# Editing a minibinder against a Sel1 repeat protein

The target was a Sel1 repeat family protein from Idiomarinaceae.

Target sequence: MTETQQPKKMDVSRWQEALLTQLEQLEQQVEKWRAAPTKTVRGPNFWHKVAVHYYLQAAEKLKQQQMFEAAKYFRRAAMLGHPKAMSYLGQMFLQGEHLPHSPFHAYCWLTLAKLAGEQSAASALDKLTPQLTAHEINAASRLAADRFELIADASFQML

Starting binder: SILFKGLNEKQLSIMLPVIQKAQELARKISDSKEYLKEVDKLVSEYMKKYKDPDLSEAFDRLFLFITAVIAENEN

Predicted structure:
């Protein structure tokens, strides 16, 4: 790639020169992104398979009592939209043995599990809701909405 | 960036060296499966060290971001 020649300060004013330099840098960054090329845009079926893969790894680690790895793999599956993984992760935050005890994070993941159709999450939420203040519920609901947007739009894959 | 949403300055200072180490690994390891294995090890080490649920989520978002970039750029 040929670097654009540095403009010499004869033809333009100082603010124009600074602006053109900034726009040139931005243009080069956009060109880099456009030239990112091959778009094997993976469809929802691919990411569903990845989610299932992490869920199965989590279940196996759970059977082996490897609780750190189980939580890690449940979290990855949950971030890819796996409803049972969301429910397991929420329950782990309630237990507080291998994840810090956090009704707040539990509420977040269980809300997502319920939205994804995991029926056991509704019962868990009913028991959990009285343990949180209205402010905490509002904050956890906003966090859950942010996560839902990432999962539903697959925007997680693009920064 | 979504990866860093909600992290405070201290948490961001912890994320930075992990990103830098993931870049160093990417320069040294050409096989994508082996690279992902080493990054998984890296993020797991940091998760165990800090035991912070918001950092652990950020580390797994970073790992999944890296996974997605690789998957979208392999034919």
């Amino acid at each position: 790639m040929t670097e654009t020649q540095q403009p010499k300060k004869m033809d333009v004013s100082r603010w124009q020169e600074a602006l053109l330099t900034q726009l040139e840098q931005l243009e080069q960054q956009v060109e880099k992104w456009r030239a990112a090329p091959t778009k094997t845009v993976r469809g929802p079926n691919f990411w569903h398979k990845v989610a299932v893969h992490y869920y199965l790894q989590a279940a196996e680690k759970l059977k082996q009592q490897q609780m750190f790895e189980a939580a890690k793999y449940f979290r990855r599956a949950a971030m890819l939209g796996h409803p049972k993984a969301m429910s397991y992760l929420g329950q782990m935050f309630l237990q507080g043995e291998h994840l810090p005890h956090s009704p707040f994070h539990a509420y977040c993941w269980l809300t997502l599990a319920k939205l994804a159709g995991e029926q056991s999450a509704a019962s868990a939420l009913d028991k959990l809701t009285p343990q949180l203040t209205a402010h905490e519920i509002n904050a956890a609901s906003r966090l859950a909405a942010d996560r839902f947007e990432l999962i539903a739009d697959a925007s997680f894959q693009m920064l | 960036s979504i990866l860093f949403k909600g992290l405070n300055e201290k948490q961001l200072s912890i994320m930075l060296p992990v990103i830098q180490k993931a870049q160093e690994l990417a320069r040294k390891i050409s096989d994508s499966k082996e690279y992902l294995k080493e990054v998984d090890k890296l993020v797991s080490e940091y998760m165990k060290k800090y035991k912070d649920p918001d950092l652990s989520e950020a580390f797994d978002r970073l790992f999944l971001f890296i996974t997605a970039v690789i998957a979208e750029n392999e034919n």

All structures and effects on binding were computed rather than measured, and may be mistaken.

## Glu57 to Leu and Leu64 to Val

In the binder's third helix, Glu57 touched target Met79 and formed a salt bridge with Arg147, while Leu64 lay against target Tyr54, Arg76, Leu80 and Phe156. With both edits in place, predicted binding was far worse than for the parent sequence, which was kept.

Leu57 met target Trp109 and Arg147 but could not pair charges, and Val64 reached only Arg76 and Met79. The lost salt bridge, the shorter side chain or both were probably responsible.

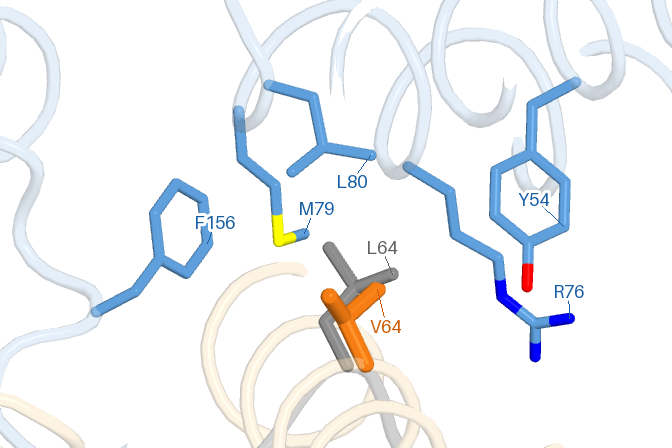
Leu64 to Val, with the old side chain gray, the new one orange, and target Tyr54, Arg76, Met79, Leu80 and Phe156 blue. The close-ups each come from a single predicted structure, whose polar contacts are dashed; the text follows the consensus of the predictions, so the two can differ.

## Leu16 to Phe and Val43 to Ile

Leu16, in the binder's first helix, had no steady target contact, and Val43, in the second, only grazed target Arg76. Grafting these edits onto the parent sequence improved its predicted grip, and both were carried forward.

Phe16 reached target Glu27 and Val30, while Ile43 remained marginal. The larger ring plausibly covered surface that leucine missed, although neither edit was tested alone.

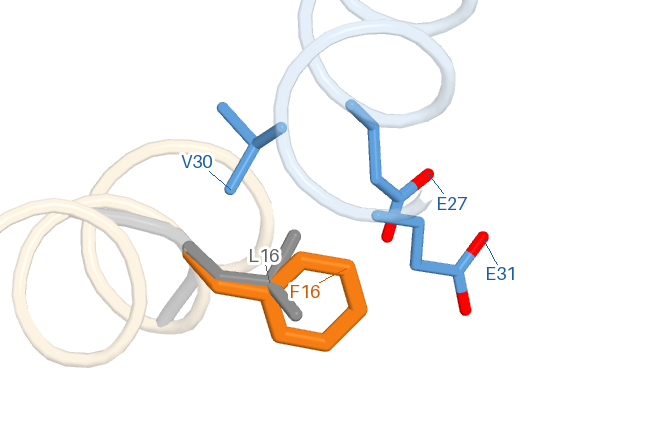
Leu16 to Phe near target Glu27, Val30 and Glu31, with the old binder laid onto the new pose.

## Glu9 to Asp and Asp40 to Leu

Binder Glu9, in the first helix, brushed target Trp33, and Asp40, in the second, formed salt bridges with target Lys72 and Arg76. Predicted binding by this mutant trailed far behind that of the parent sequence, and it was dropped.

No reliable pose emerged. Leucine cannot balance two positive charges, which makes position 40 the likelier cause.

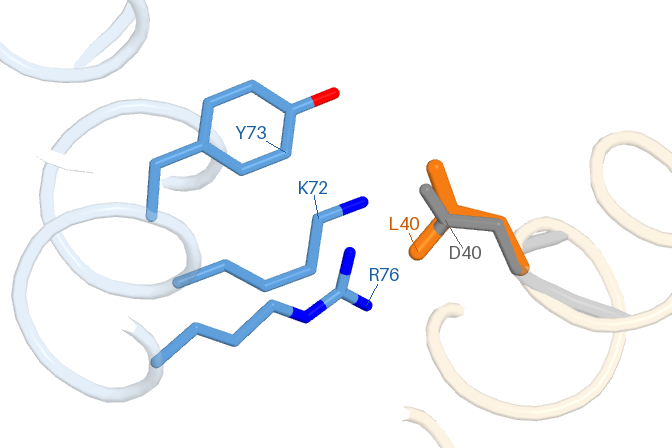
Asp40 to Leu, laid onto the parent's pose beside target Lys72, Tyr73 and Arg76.

## Tyr35 to Phe and Phe63 to Tyr

Binder Tyr35, in the second helix, rested on target Trp15 and Leu19, and Phe63, in the third, on target Arg76. With these edits, the modelled binder engaged the target far less well, so the parent sequence stayed.

Both rings kept their partners, while binder Met47 lost target Lys72. The contacts did little to explain why removing one hydroxyl and adding another cost so much.

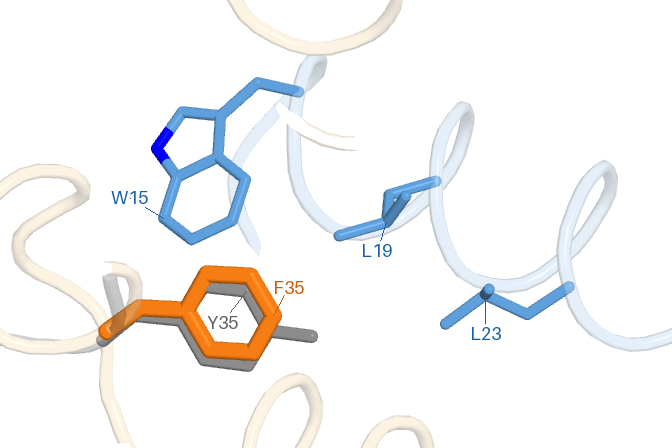
Tyr35 to Phe beside target Trp15, Leu19 and Leu23.

## Thr67 to Val and Ala71 to Pro

Binder Thr67, late in the third helix, grazed target Tyr54. Ala71, in the following loop, touched target Phe46 and made a backbone hydrogen bond to Arg42. Adding the edits strengthened the predicted grip, and this mutant became the parent sequence.

The pose shifted. Val67 settled against target Phe46 and Trp47, Pro71 against Trp33, Arg34 and Ala35, and binder Phe4 traded target Leu26 for Leu19 and Leu23. Nonpolar valine may have suited its aromatic neighbours, and proline may have stiffened the loop, but their contributions could not be separated.

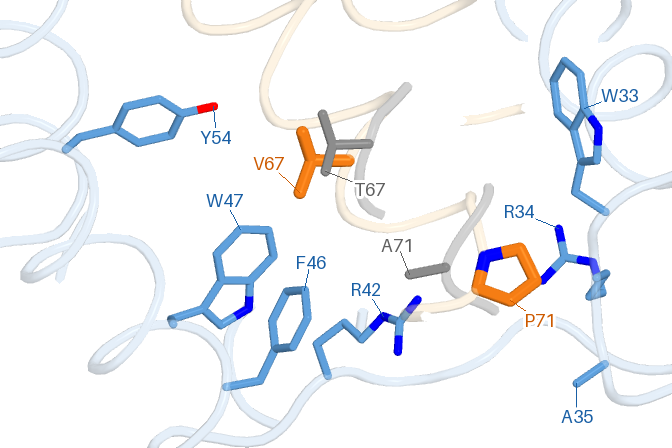
Thr67 to Val and Ala71 to Pro among target Trp33, Arg34, Ala35, Arg42, Phe46, Trp47 and Tyr54.

## Leu12 to Ile and Asp40 to Glu

Binder Leu12, in the first helix, nestled among target Val12, Trp15, Gln16 and Leu19, while Asp40 paired with target Lys72 and Arg76. The mutant's computed binding fell far short of the parent's, and neither edit was kept.

Glu40 preserved both salt bridges, but Ile12 lost leucine's partners and only skimmed target Val30. Branching nearer the backbone may have spoiled that fit, though the longer acid could also have contributed.

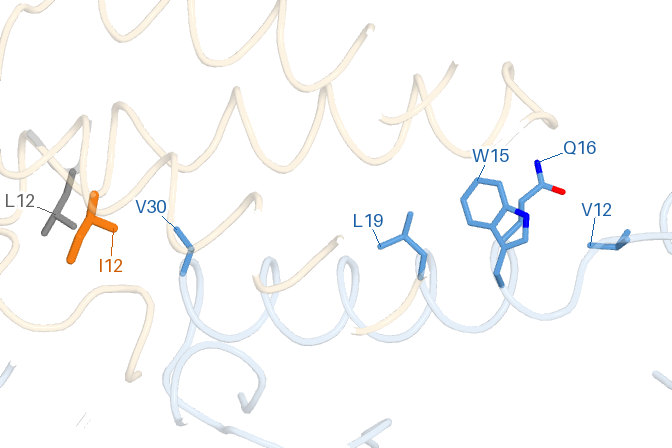
Leu12 to Ile with target Val12, Trp15, Gln16, Leu19 and Val30.

## Leu64 to Met and Ile66 to Leu

In the binder's third helix, Leu64 now touched target Met79 and Leu80, and Ile66 touched target Leu26. With both edits, the target was predicted to be held about as well as by the parent sequence, which was retained.

Met64 contacted target Tyr54, Arg76, Leu80 and Phe156, and Leu66 stayed on target Leu26. Both sites apparently accepted another hydrophobic side chain of similar bulk.

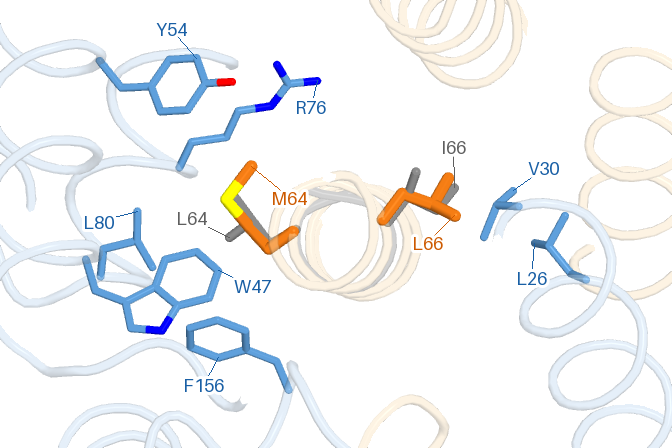
Leu64 to Met and Ile66 to Leu near target Leu26, Tyr54, Arg76, Leu80 and Phe156.

## Ser30 to Lys and Phe63 to Tyr

Ser30, in a binder loop, made a backbone hydrogen bond to target Trp33, and Phe63 leaned on target Arg76. Grafting in the edits left the predicted grip about the same, and they were not adopted.

Both contacts survived, as is reasonable for a backbone bond and a conserved ring. Tolerance of Tyr63 here suggested that Tyr35 to Phe caused the earlier loss, although the parent and pose had since changed.

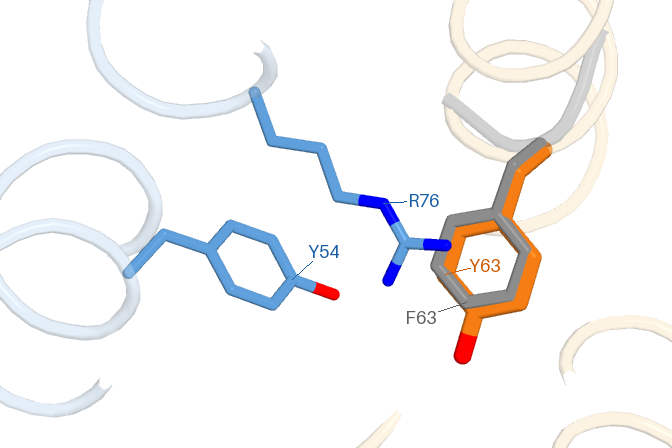
Phe63 to Tyr beside target Tyr54 and Arg76.

## Phe4 to Leu and Leu7 to Lys

In the binder's opening loop, Phe4 lay on target Leu19 and Leu23, and Leu7 scarcely reached target Val12. The mutant's predicted binding resembled that of the parent sequence, which stayed.

Leu4 kept both target leucines and added Leu20, while Lys7 remained peripheral. This hydrophobic patch seemed not to require an aromatic ring.

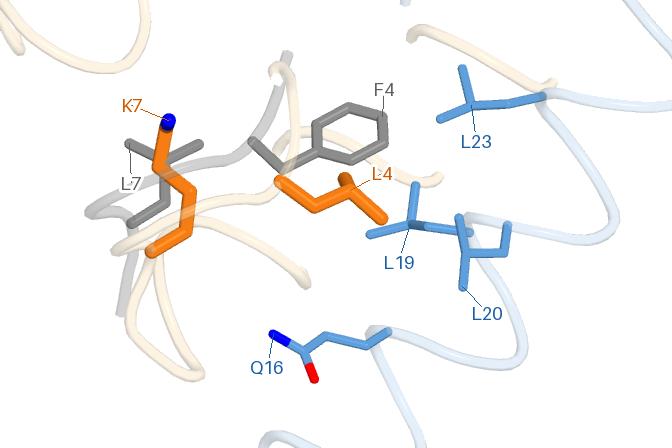
Phe4 to Leu and Leu7 to Lys near target Gln16, Leu19, Leu20 and Leu23.

## Ser44 to His and Asp54 to Ser

Binder Ser44, in the second helix, touched target Phe68 and hydrogen-bonded to Lys72. Asp54, in the third, hydrogen-bonded to target His105. With these edits in place, predicted engagement was far poorer than the parent's, and both were discarded.

The mutant could not be placed with confidence. Histidine may have crowded a site suited to serine, or the shorter Ser54 may have missed its partner.

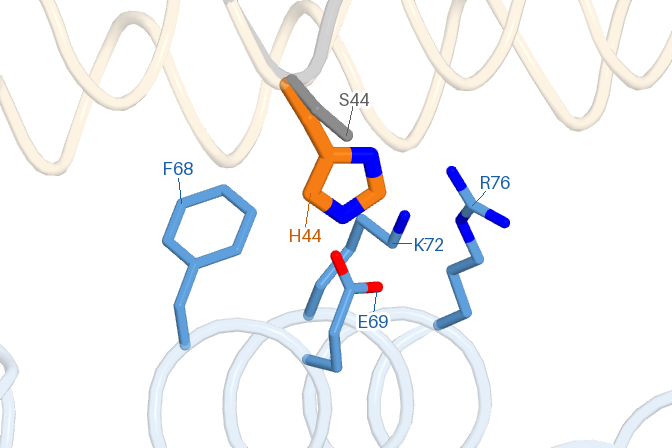
Ser44 to His, laid onto the parent's pose beside target Phe68, Glu69, Lys72 and Arg76.

## Gln23 to Lys and Pro71 to Lys

Binder Gln23, in the first helix, hydrogen-bonded to target Gln25 and Gln29 and touched Leu26. Pro71 sat against target Trp33, Arg34 and Ala35. Introducing the lysines greatly loosened the predicted grip, so the parent sequence stood.

The pose was too uncertain to assign contacts. Lysine lacks both glutamine's hydrogen-bond-accepting side chain and proline's rigidity, and either loss could have mattered.

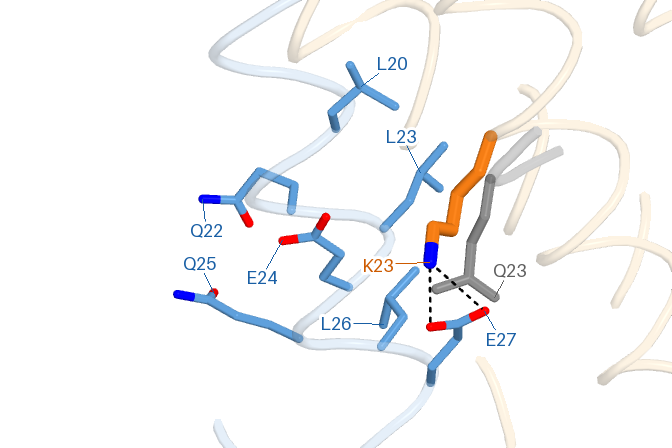
Gln23 to Lys with target Gln22, Leu23, Glu24, Gln25, Leu26 and Glu27.

## Leu64 to Lys and Ile66 to Tyr

Binder Leu64 contacted target Met79 and Leu80, and Ile66 contacted target Leu26. Modelled binding lagged far behind that of the parent sequence, and the mutant was set aside.

In a shifted pose, Lys64 lay against target Trp47 and Leu80, and Tyr66 found no lasting partner. A charge among nonpolar groups is costly, and tyrosine may have been too bulky. The three substitutions at position 64 were consistent with a preference for a nonpolar side chain longer than valine.

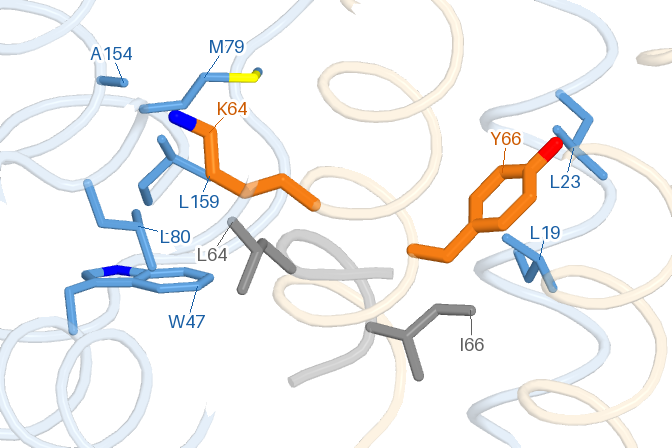
Leu64 to Lys and Ile66 to Tyr with target Leu19, Leu23, Trp47, Met79 and Leu80.

## Asp31 to Ala and Arg61 to His

Asp31, in a binder loop, brushed target Trp33, while Arg61, in the third helix, rested on target Met79 and Leu150. With both replaced, predicted engagement roughly matched that of the parent sequence, which was kept.

Ala31 stayed marginal, and His61 touched target Met79 and Phe156. The arginine had probably supplied packing surface more than useful charge.

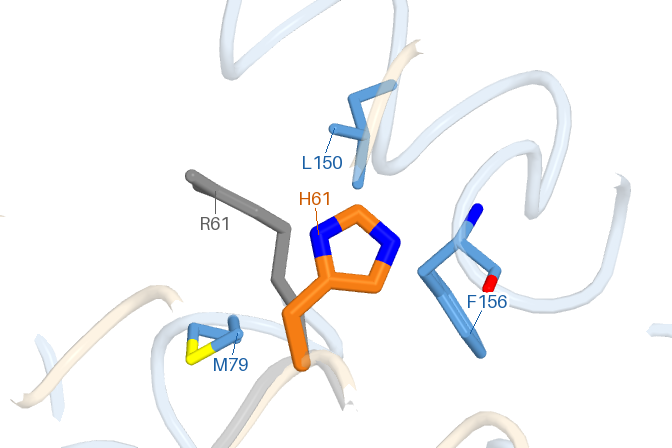
Arg61 to His beside target Met79, Leu150 and Phe156.

## Ala22 to Arg and Asp60 to Gln

Binder Ala22, in the first helix, touched target Leu26. Asp60, in the third, formed salt bridges with target Arg75 and Arg76 and touched Met79. Grafting on these edits sharply weakened the parent's predicted hold, and neither went forward.

No trustworthy pose was found. Neutral glutamine would forfeit both salt bridges, and arginine might not fit in alanine's space, so either could explain the loss.

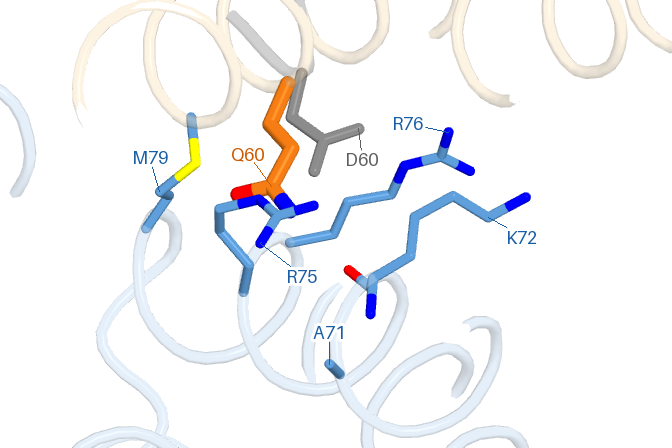
Asp60 to Gln, laid onto the parent's pose near target Lys72, Arg75, Arg76 and Met79.

## Ala26 to Leu and Glu74 to Gln

Binder Ala26, in the first helix, made a backbone hydrogen bond to target Lys32, and Glu74, in the tail, grazed target Lys49. Computed binding was similar to that of the parent sequence, which remained in place.

The new leucine kept the bond and reached target Leu26, Gln29, Val30 and Trp33. Binder Gln23 and Tyr35, however, lost contacts on that surface, perhaps cancelling the gain.

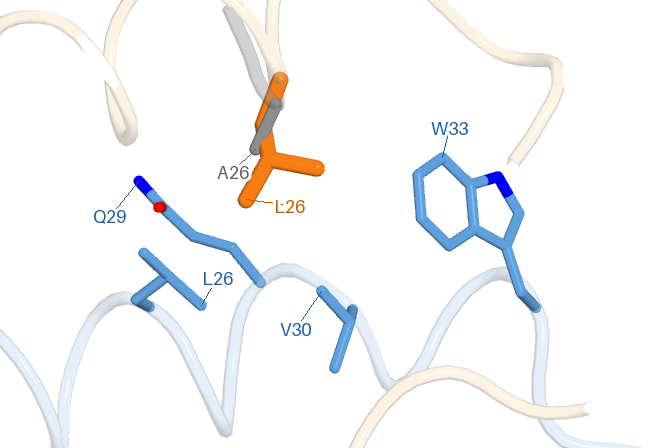
Ala26 to Leu among target Leu26, Gln29, Val30 and Trp33.

## Leu3 to Asp and Asp31 to Phe

In the binder's loops, Leu3 lay on target Leu23 and Asp31 skimmed target Trp33. With these edits, the target was expected to be bound about as well as before, and the parent sequence was retained.

Asp3 had no steady partner, and Phe31 still hardly met target Trp33. Neither side chain appeared important to the interface.

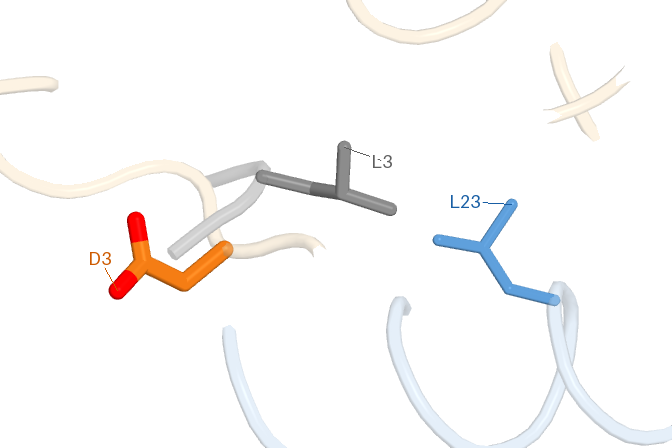
Leu3 to Asp near target Leu23.

## Met15 to Ile and Pro53 to Asp

Binder Met15, in the first helix, touched target Leu19, and Pro53, early in the third, fitted against target Phe93, Pro100 and His105. Predicted binding by the mutant trailed that of the parent sequence, and the edits were dropped.

Ile15 lost steady contact, Asp53 lost target His105, and binder Glu9 and Leu12 also shed contacts. Looser packing along the first helix, or a charge against nonpolar rings, may have been the cause.

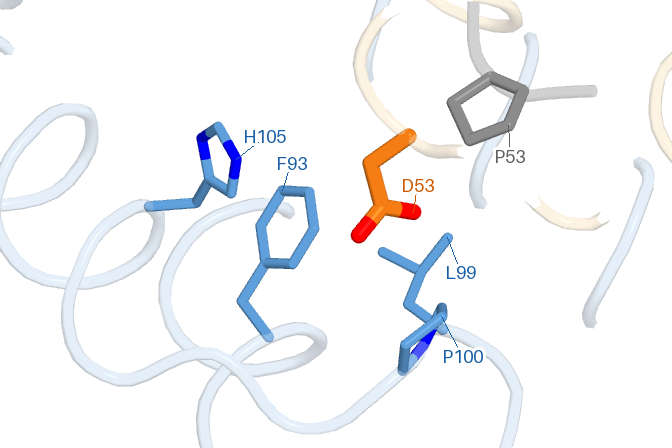
Pro53 to Asp beside target Phe93, Leu99, Pro100 and His105.

## The best design and what the target wants

The best design carried Leu16 to Phe, Val43 to Ile, Thr67 to Val and Ala71 to Pro. It was predicted to bind far better than the starting binder, with a confidently modelled interface.

Best design: SILFKGLNEKQLSIMFPVIQKAQELARKISDSKEYLKEVDKLISEYMKKYKDPDLSEAFDRLFLFIVAVIPENEN

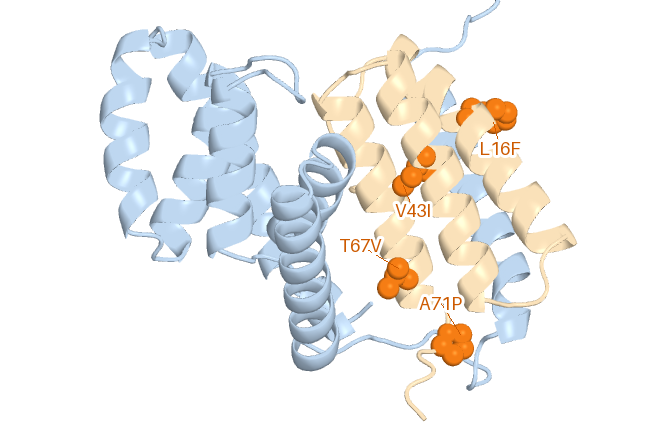
The whole final complex, with the target pale blue, the binder pale orange, and side chains that differ from the start as orange spheres.

Because edits came in pairs, preferences at single positions remained inferences. The predictions favored acidic binder residues facing the target's positive charges: Asp40 at Lys72 and Arg76, Asp60 at Arg75 and Arg76, and Glu57 at Arg147. They also favored keeping the hydrogen bonds of binder Gln23, Ser44 and Asp54.

Around these, the predictions favored well-fitted nonpolar side chains. Binder Leu12, Met15 and Phe16 ended up on the target helix around Leu19, Tyr35 on target Val30 and Trp33, and Val67 on target Phe46 and Trp47. Leucine or methionine suited binder position 64, isoleucine or leucine position 66, and proline positions 53 and 71. Binder positions 3, 4, 7, 26, 30, 31 and 61 tolerated the changes tried.

The predictions argued against neutralizing the paired acids, putting charges at binder positions 53, 64 or 71, enlarging the small residues at 22 and 44, and placing side chains that branch near the backbone at 12, 15 or 64.